Student: The target is a JAB domain-containing protein: MILQWGQGRLIMISTEILESISVYVSSKSDVCEAGGILVGGYRGPHIEIVSCTTPLPRDIRKRHLFDRRDPGHQSAALKAWLTSSKTETFVGEWHTHPEAYPSPSQRDLVTWHGIMNRTPATLVFLIVGWQAIWCATGHRGRLSNASTL

The starting nanobody is: EVQLVESGGGVVQPGGSLRLSCAASGFTLILGPGYWYRQAAGIERELIASITSSGRANYVDSVKGRFTISRDNSENTMYLQMNSLRAEDTGLYYCTALIFQPTAPNMIMFRNYWGQGTLVTVSS

Backbone model:
């Protein structure tokens, strides 16, 4: 799948990644939030997402909160960077909301601003609902819309 | 409108073969993981085979070695090759798939779709 953000800049996401994250959300009321990181590479201004992590044992999962605490997420990013000859790295994160058509909360925005302050790179943010995935890029404290071509 | 349409059902003798097709039609779609279910009279639907977007297949024990699920992403179609058919394979066969439709702005829509079913009858 290919999305556009800004003027002619692309995000490339495999269908396998989309299917792997979409299983963590349901319209049933007792499902806890899930999340992980996105791993991939930069191709000029373009971003290719090649893998993701999923919830790990030390993560905090509640009905309206996912807090990524397990060191396995950072270890996965480091492993990808080392095994790819330093071309694959952390490129963003994903989490679920208990809603059909998600949008970012104020807590999400605060968290993302903190993440964006740690890198000059453009990041991808995904929020997964049970009928749609919300997607944007973030760079230096600013979000940009991502849309289909 | 997205639709899944099964075809290839019919009447066949024990030991025979059938190939079922499940075609996804619609505007701007990406076919995710797919599944075949069967339903015998008076029984709940049973998952019998699954296939990932990349083509990795799984089967229930009762059909392993006899049935093969496959897909052709360029045609938005998946298949169930059924060999060595038995009387207990008689039933209504359904396909289902997760389908992604990228939309604007900032949204990738997705939904499970079901076909209407195709009848397979194994009898002498």
């Amino acid at each position: 799948m290919i999305l556009q953000w800004g003027q002619g800049r692309l995000i490339m996401i495999s269908t396998e990644i989309l299917e792997s994250i979409s299983v963590y959300v349901s319209s049933k009321s007792d499902v806890c939030e899930a999340g992980g990181i996105l791993v991939g590479g930069y191709r000029g201004p373009h971003i290719e997402i090649v893998s993701c992590t999923t919830p790990l044992p030390r993560d905090i999962r509640k009905r309206h909160l996912f807090d990524r605490r397990d060191p396995g997420h950072q270890s996965a990013a480091l492993k990808a960077w080392l095994t790819s000859s330093k071309t694959e790295t952390f490129v963003g994160e994903w989490h679920t909301h208990p809603e059909a058509y998600p949008s970012p909360s104020q807590r999400d925005l605060v968290t993302w601003h903190g993440i964006m302050n740690r890198t000059p790179a453009t990041l991808v943010f995904l929020i997964v609902g049970w009928q749609a995935i919300w997607c944007a890029t973030g760079h230096r404290g600013r979000l940009s819309n991502a849309s289909t071509l | 409108e997205v639709q899944l349409v099964e075809s290839g059902g019919g009447v066949v003798q024990p030991g025979g073969s059938l190939r079922l097709s499940c075609a996804a039609s619609g505007f701007t779609l990406i076919l995710g993981p797919g599944y075949w279910y069967r339903q015998a009279a008076g029984i709940e639907r049973e998952l019998i085979a699954s296939i990932t977007s990349s083509g990795r297949a799984n089967y229930v024990d009762s059909v392993k070695g006899r049935f093969t699920i496959s897909r052709d992403n360029s045609e938005n179609t998946m298949y169930l090759q059924m060999n060595s058919l038995r009387a207990e394979d008689t039933g209504l066969y359904y396909c289902t798939a997760l389908i992604f439709q990228p939309t604007a702005p900032n949204m990738i829509m997705f939904r499970n779709y079901w076909g209407q079913g195709t009848l397979v009858t194994v009898s002498s």

Tutor: Every structure and outcome here is a computed prediction, and no binding has been measured.

Student: The binder's Ile30, in CDR1, rests against target Met1. Which direction does affinity move with Ile30Val?

Tutor: Upward, in the prediction, so this becomes the best design so far. Val30 keeps target Met1 and adds Thr15. Elsewhere, binder Ser53 gains a backbone hydrogen bond to target Glu19, and binder Pro102 meets target Leu3. The shorter side chain may let the binder settle closer.

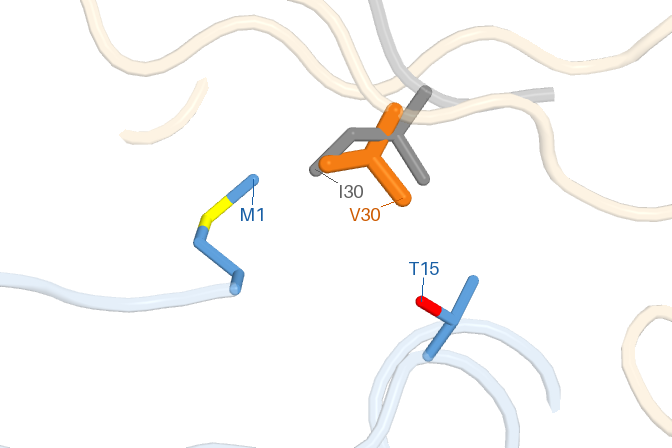
Ile30Val beside target Met1 and Thr15, with the old side chain gray, the new one orange and target residues blue. The close-ups each come from a single predicted structure, whose polar contacts are dashed; the text goes by what most predictions agree on, which may be fewer bonds.

Student: In CDR3, Phe100 lies against target Leu18, Ser22 and Ile133, while binder Arg111 has no lasting contact. What happens to binding with Phe100Leu and Arg111Gln?

Tutor: Predicted binding decreases sharply, and the binder can no longer be placed reliably. Losing the ring that spans a target helix and strand is the likelier cause, though this pair cannot separate the swaps.

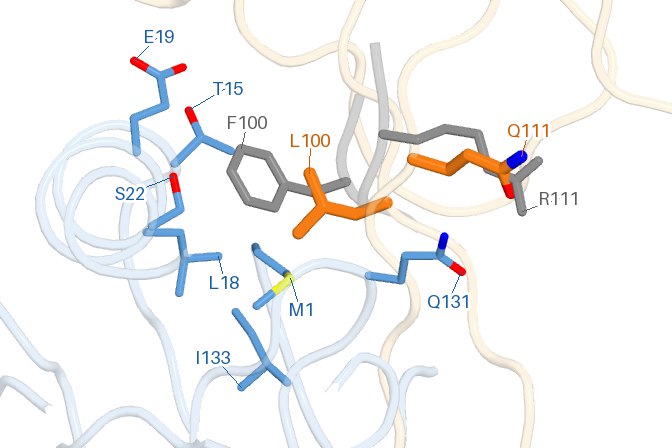
Phe100Leu and Arg111Gln, with target Leu18, Ser22, Gln131 and Ile133.

Student: Binder Phe110 touches target Ser22 and the stretch from Gly129 to Ile133, with a backbone hydrogen bond to Gln131. What is the expected outcome of Phe110Gly?

Tutor: Likely much impaired relative to the best design so far, with no dependable bound arrangement. Glycine removes the whole side chain, and its flexibility may also loosen the backbone pairing.

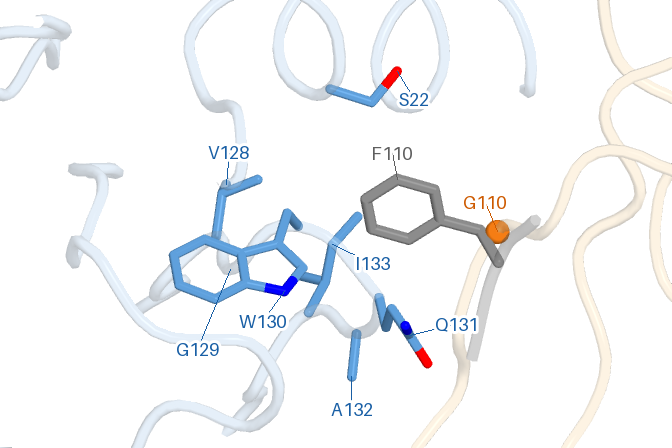
Phe110Gly laid onto the earlier design's pose, with target Ser22 and Val128 through Ile133.

Student: Binder Asn106 contacts target Trp134 and Asn145 and hydrogen-bonds to the backbone of Cys135 and Ala146. Where does affinity go if Asn106Ser joins Phe100Leu, which removes the ring beside target Leu18?

Tutor: Far downward, as modelled, and the binder's placement is uncertain. Serine may be too short to reach the backbone of target Cys135 as asparagine's side chain does. However, both variants containing Phe100Leu fare badly, so the serine's share is unknown.

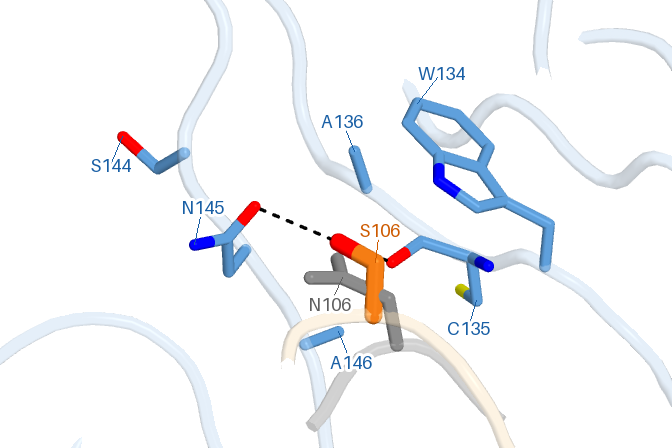
Asn106Ser, with target Trp134, Cys135, Asn145 and Ala146.

Student: Suppose I introduce only Phe100Lys, at the site facing target Leu18, Ser22 and Ile133. What happens to binding?

Tutor: It is predicted to decrease greatly, leaving no trustworthy picture of the complex. Here position 100 is changed alone. A flexible, charged chain is probably a poor substitute for a flat ring against leucine and isoleucine, since burying a charge means stripping away its water.

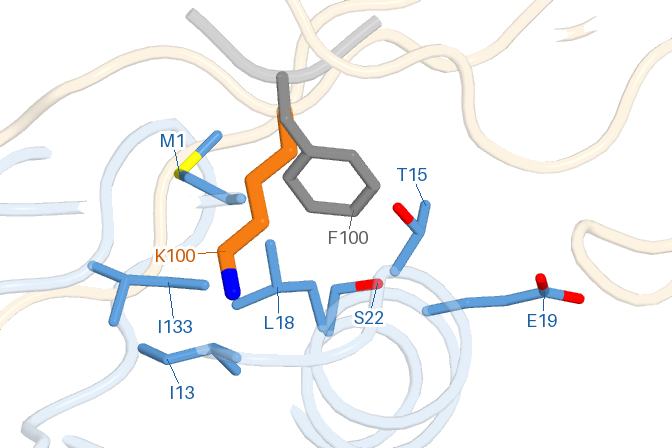
Phe100Lys laid onto the earlier design's pose, with target Leu18, Glu19, Ser22 and Ile133.

Student: Binder Met109 leans on target Tyr101. What should I expect from Met109Ile?

Tutor: Binding is predicted to be comparable, so Met109 stays. Isoleucine meets the same tyrosine, which suggests that this spot accepts nonpolar side chains of different shapes.

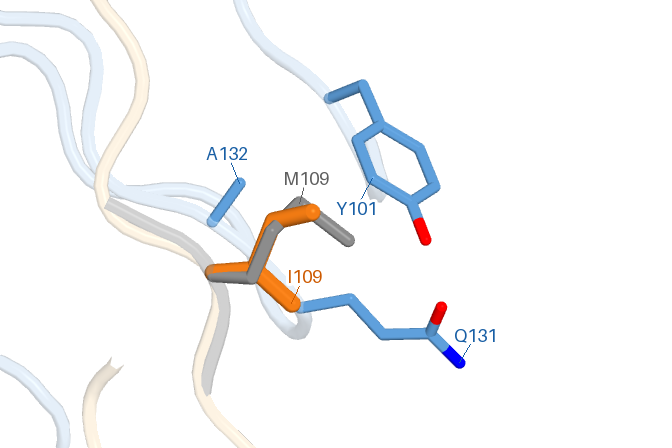
Met109Ile, with target Tyr101, Gln131 and Ala132.

Student: Binder Leu31 only grazes target Thr15, whereas binder Phe110 nestles by target Trp130 and pairs with the Gln131 backbone. Which way does affinity move with Leu31Phe and Phe110Pro?

Tutor: Steeply downward in the prediction, with no clear docking position. Proline lacks both the aromatic ring and the backbone NH needed to donate a hydrogen bond. That would fit the glycine result at 110, although Leu31Phe may contribute.

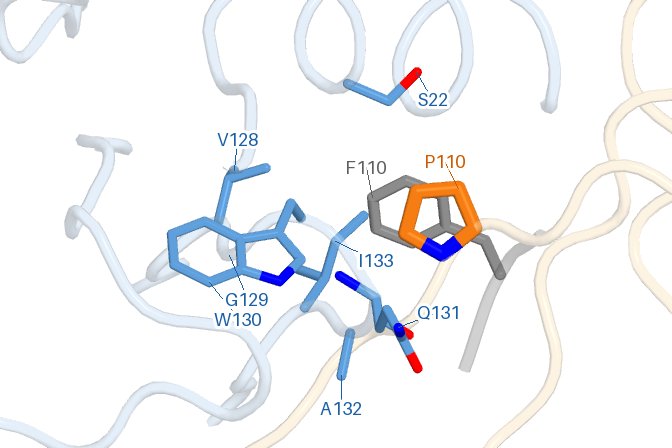
Phe110Pro laid onto the earlier design's pose, with target Ser22, Trp130, Gln131 and Ile133.

Student: Binder Pro33 sits against target Glu19, and binder Arg111 has no stable partner. What happens with Pro33Tyr and Arg111His?

Tutor: Computed binding decreases greatly. Yet Tyr33 still touches target Glu19, and His111 still makes no consistent contact. The contacts don't explain this loss, and neither swap can be singled out.

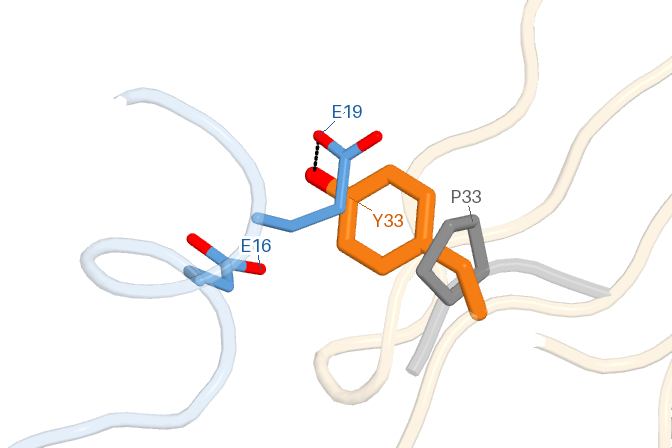
Pro33Tyr, with target Glu16 and Glu19.

Student: Binder Ile108 touches target Met1 and Leu3 and pairs with the Ile133 backbone. Binder Asn106 pairs with target Cys135 and Ala146. What is expected of Asn106Phe with Ile108Tyr?

Tutor: Likely severe impairment, and the predicted complex is too uncertain to read. Two bulky rings may crowd a segment that has to lie close along the target's strand. Phenylalanine also cannot make asparagine's side-chain hydrogen bond.

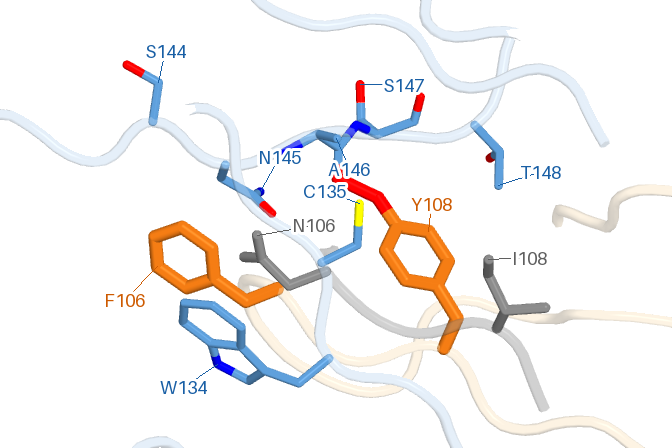
Ile108Tyr and Asn106Phe, with target Trp134, Cys135, Asn145 and Thr148.

Student: And which direction does affinity take with Ile108Arg alone, replacing the side chain on target Met1 and Leu3?

Tutor: A long way downward, as computed, without a settled binding position. Those target side chains are nonpolar, so they probably suit compact isoleucine much better than a long, charged arginine.

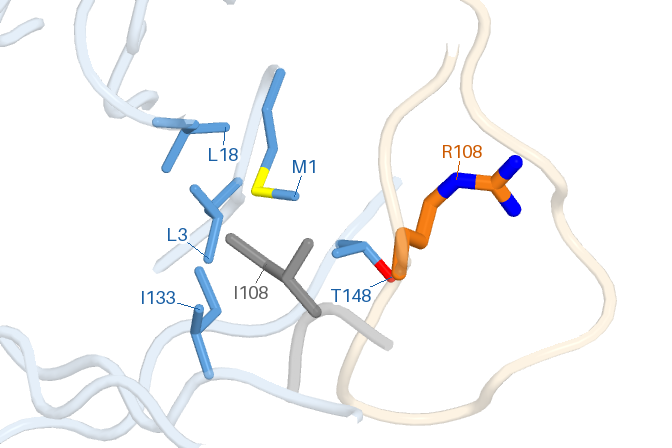
Ile108Arg, with target Met1, Leu3 and Ile133.

Student: Binder Met107 contacts target Tyr101 and Trp134, and binder Pro33 contacts target Glu19. If I introduce Pro33Lys and Met107Ile, what happens to binding?

Tutor: Predicted binding increases, and both swaps join Val30 in the best design so far. Lys33 makes a backbone hydrogen bond to target Glu19, while Ile107 only brushes target Ala132, Ile133 and Trp134. Lysine may suit the acidic neighbourhood, and branched isoleucine may favor an extended backbone, but neither can be credited separately.

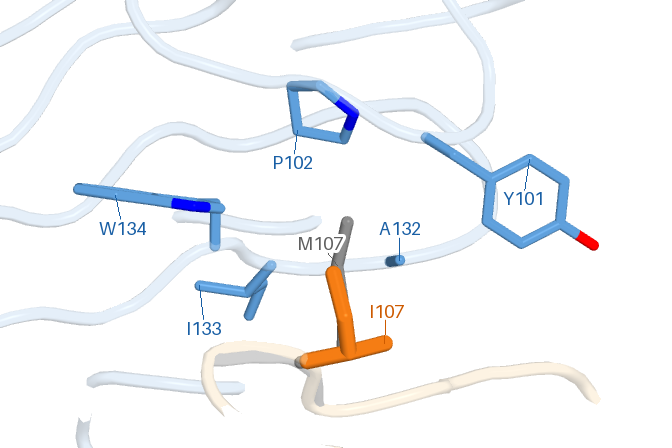
Met107Ile, with target Tyr101, Ala132, Ile133 and Trp134.

Student: In CDR2, Ser53 touches target Thr15 and hydrogen-bonds to Glu19 and the Glu16 backbone. What is the expected outcome of Ser53Tyr?

Tutor: Likely impaired, so serine stays. Tyr53 retains the contact with target Thr15 and the backbone hydrogen bond to Glu19, but the other hydrogen bonds disappear. Tyrosine's hydroxyl presumably sits too far out to replace serine's.

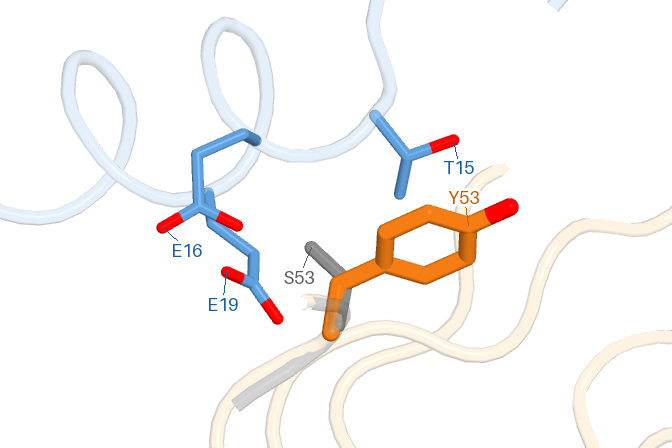
Ser53Tyr, with target Thr15, Glu16 and Glu19.

Student: Next door, binder Thr52 hardly reaches target Glu19. Where does affinity move with Thr52Asp?

Tutor: Essentially nowhere in the prediction, and Thr52 is kept. Aspartate makes the same marginal contact, perhaps too slight for the two negative charges to repel much.

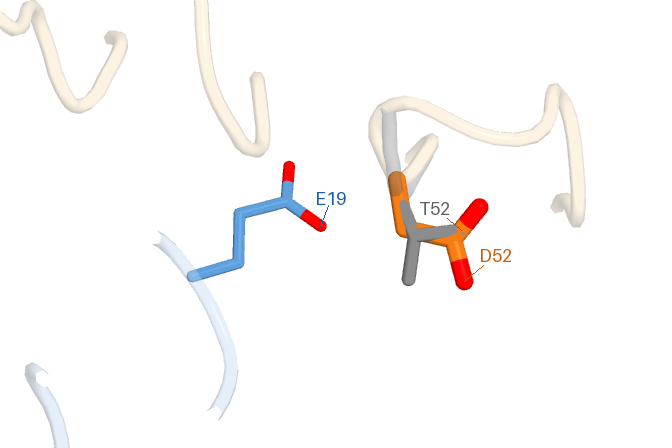
Thr52Asp, with target Glu19.

Student: Binder Phe100 now contacts target Leu18, Glu19, Ser22 and Ile133. What happens to binding with Phe100Val?

Tutor: Modelled binding decreases drastically, and no reliable arrangement emerges. Valine is nonpolar but probably too short to span the helix and strand, so a greasy side chain alone seems insufficient.

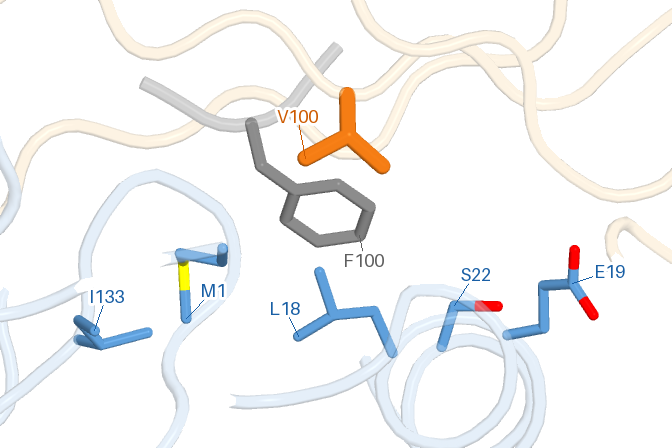
Phe100Val, with target Leu18, Glu19, Ser22 and Ile133.

Student: Binder Ala104 skims target Ala146, and binder Ile108 rests on target Met1 and Leu3. What should I expect from Ala104Trp with Ile108Trp?

Tutor: Binding is predicted to be heavily impaired, with the binder's position unresolved. Tryptophan may be too large at 108, in line with the tyrosine and arginine variants, but the effect at 104 is not isolated.

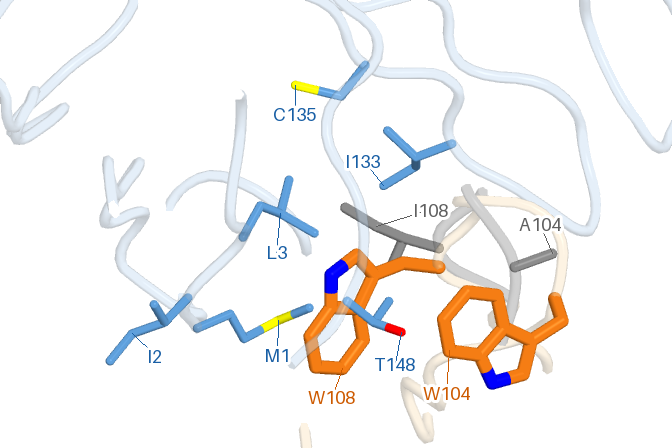
Ile108Trp and Ala104Trp, with target Met1, Leu3, Ile133 and Thr148.

Student: Leu29, in CDR1, has no persistent contact with the target. Which direction does affinity move with Leu29Gly?

Tutor: Upward, as predicted, and the swap is carried into the best design so far. Gly29 only just reaches target Met1, which hardly explains the gain. Glycine might let the loop adopt a more suitable shape.

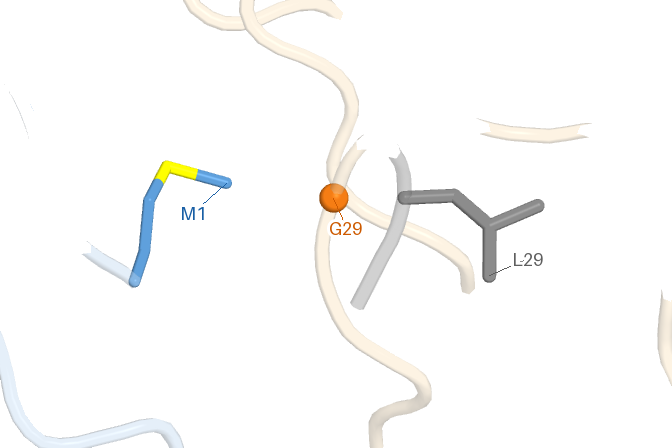
Leu29Gly, with target Met1.

Student: Suppose I introduce Phe100Ile, replacing the ring against target Leu18, Glu19, Ser22 and Ile133. What happens to binding?

Tutor: It decreases by a large margin in the prediction. Ile100 holds only target Leu18, and binder Val30 loses target Met1. As with valine, a branched aliphatic side chain seems unable to cover the surface that the ring does.

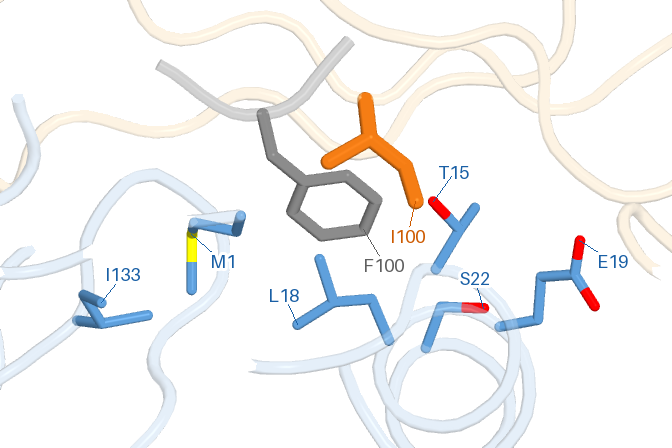
Phe100Ile, with target Met1, Leu18, Glu19, Ser22 and Ile133.

Student: Which design ranks best overall?

Tutor: The one carrying Leu29Gly, Ile30Val, Pro33Lys and Met107Ile. It is predicted to bind far better than the start, with a confidently modelled interface.

Its sequence is: EVQLVESGGGVVQPGGSLRLSCAASGFTGVLGKGYWYRQAAGIERELIASITSSGRANYVDSVKGRFTISRDNSENTMYLQMNSLRAEDTGLYYCTALIFQPTAPNIIMFRNYWGQGTLVTVSS

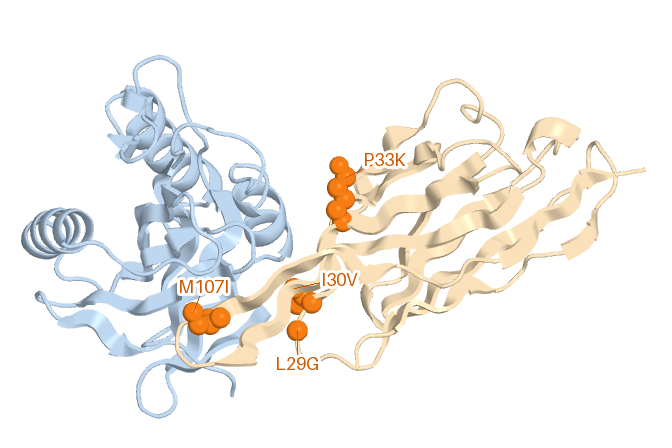
The whole final complex, with the target pale blue, the binder pale orange and the side chains that differ from the start as orange spheres.

Student: So what does this target want from a binder?

Tutor: The predictions favor a CDR3 lying along the target's strand, with binder Asn106, Ile108 and Phe110 pairing backbone to backbone with target Cys135, Ile133 and Gln131, respectively. They favor phenylalanine at 100, between target Leu18 and Ile133, and at 110, by target Ser22 and Trp130. Position 108 does best with compact, nonpolar isoleucine against target Met1 and Leu3. Asn106 looks worth keeping, though it changes only in paired swaps, while 109 accepts methionine or isoleucine.

Facing the target's acidic helix, the predictions favor polar and basic partners. Binder Ser53 and Ser54 supply hydrogen bonds, binder Arg56 forms a salt bridge with target Glu16, and binder Lys33, favored together with Ile107, meets target Glu19. In CDR1, the smaller Gly29 and Val30 are preferred.

They disfavor aliphatic or charged replacements at 100, loss of the ring at 110, arginine and probably large rings at 108, and tyrosine in place of the small hydroxyl side chain at 53.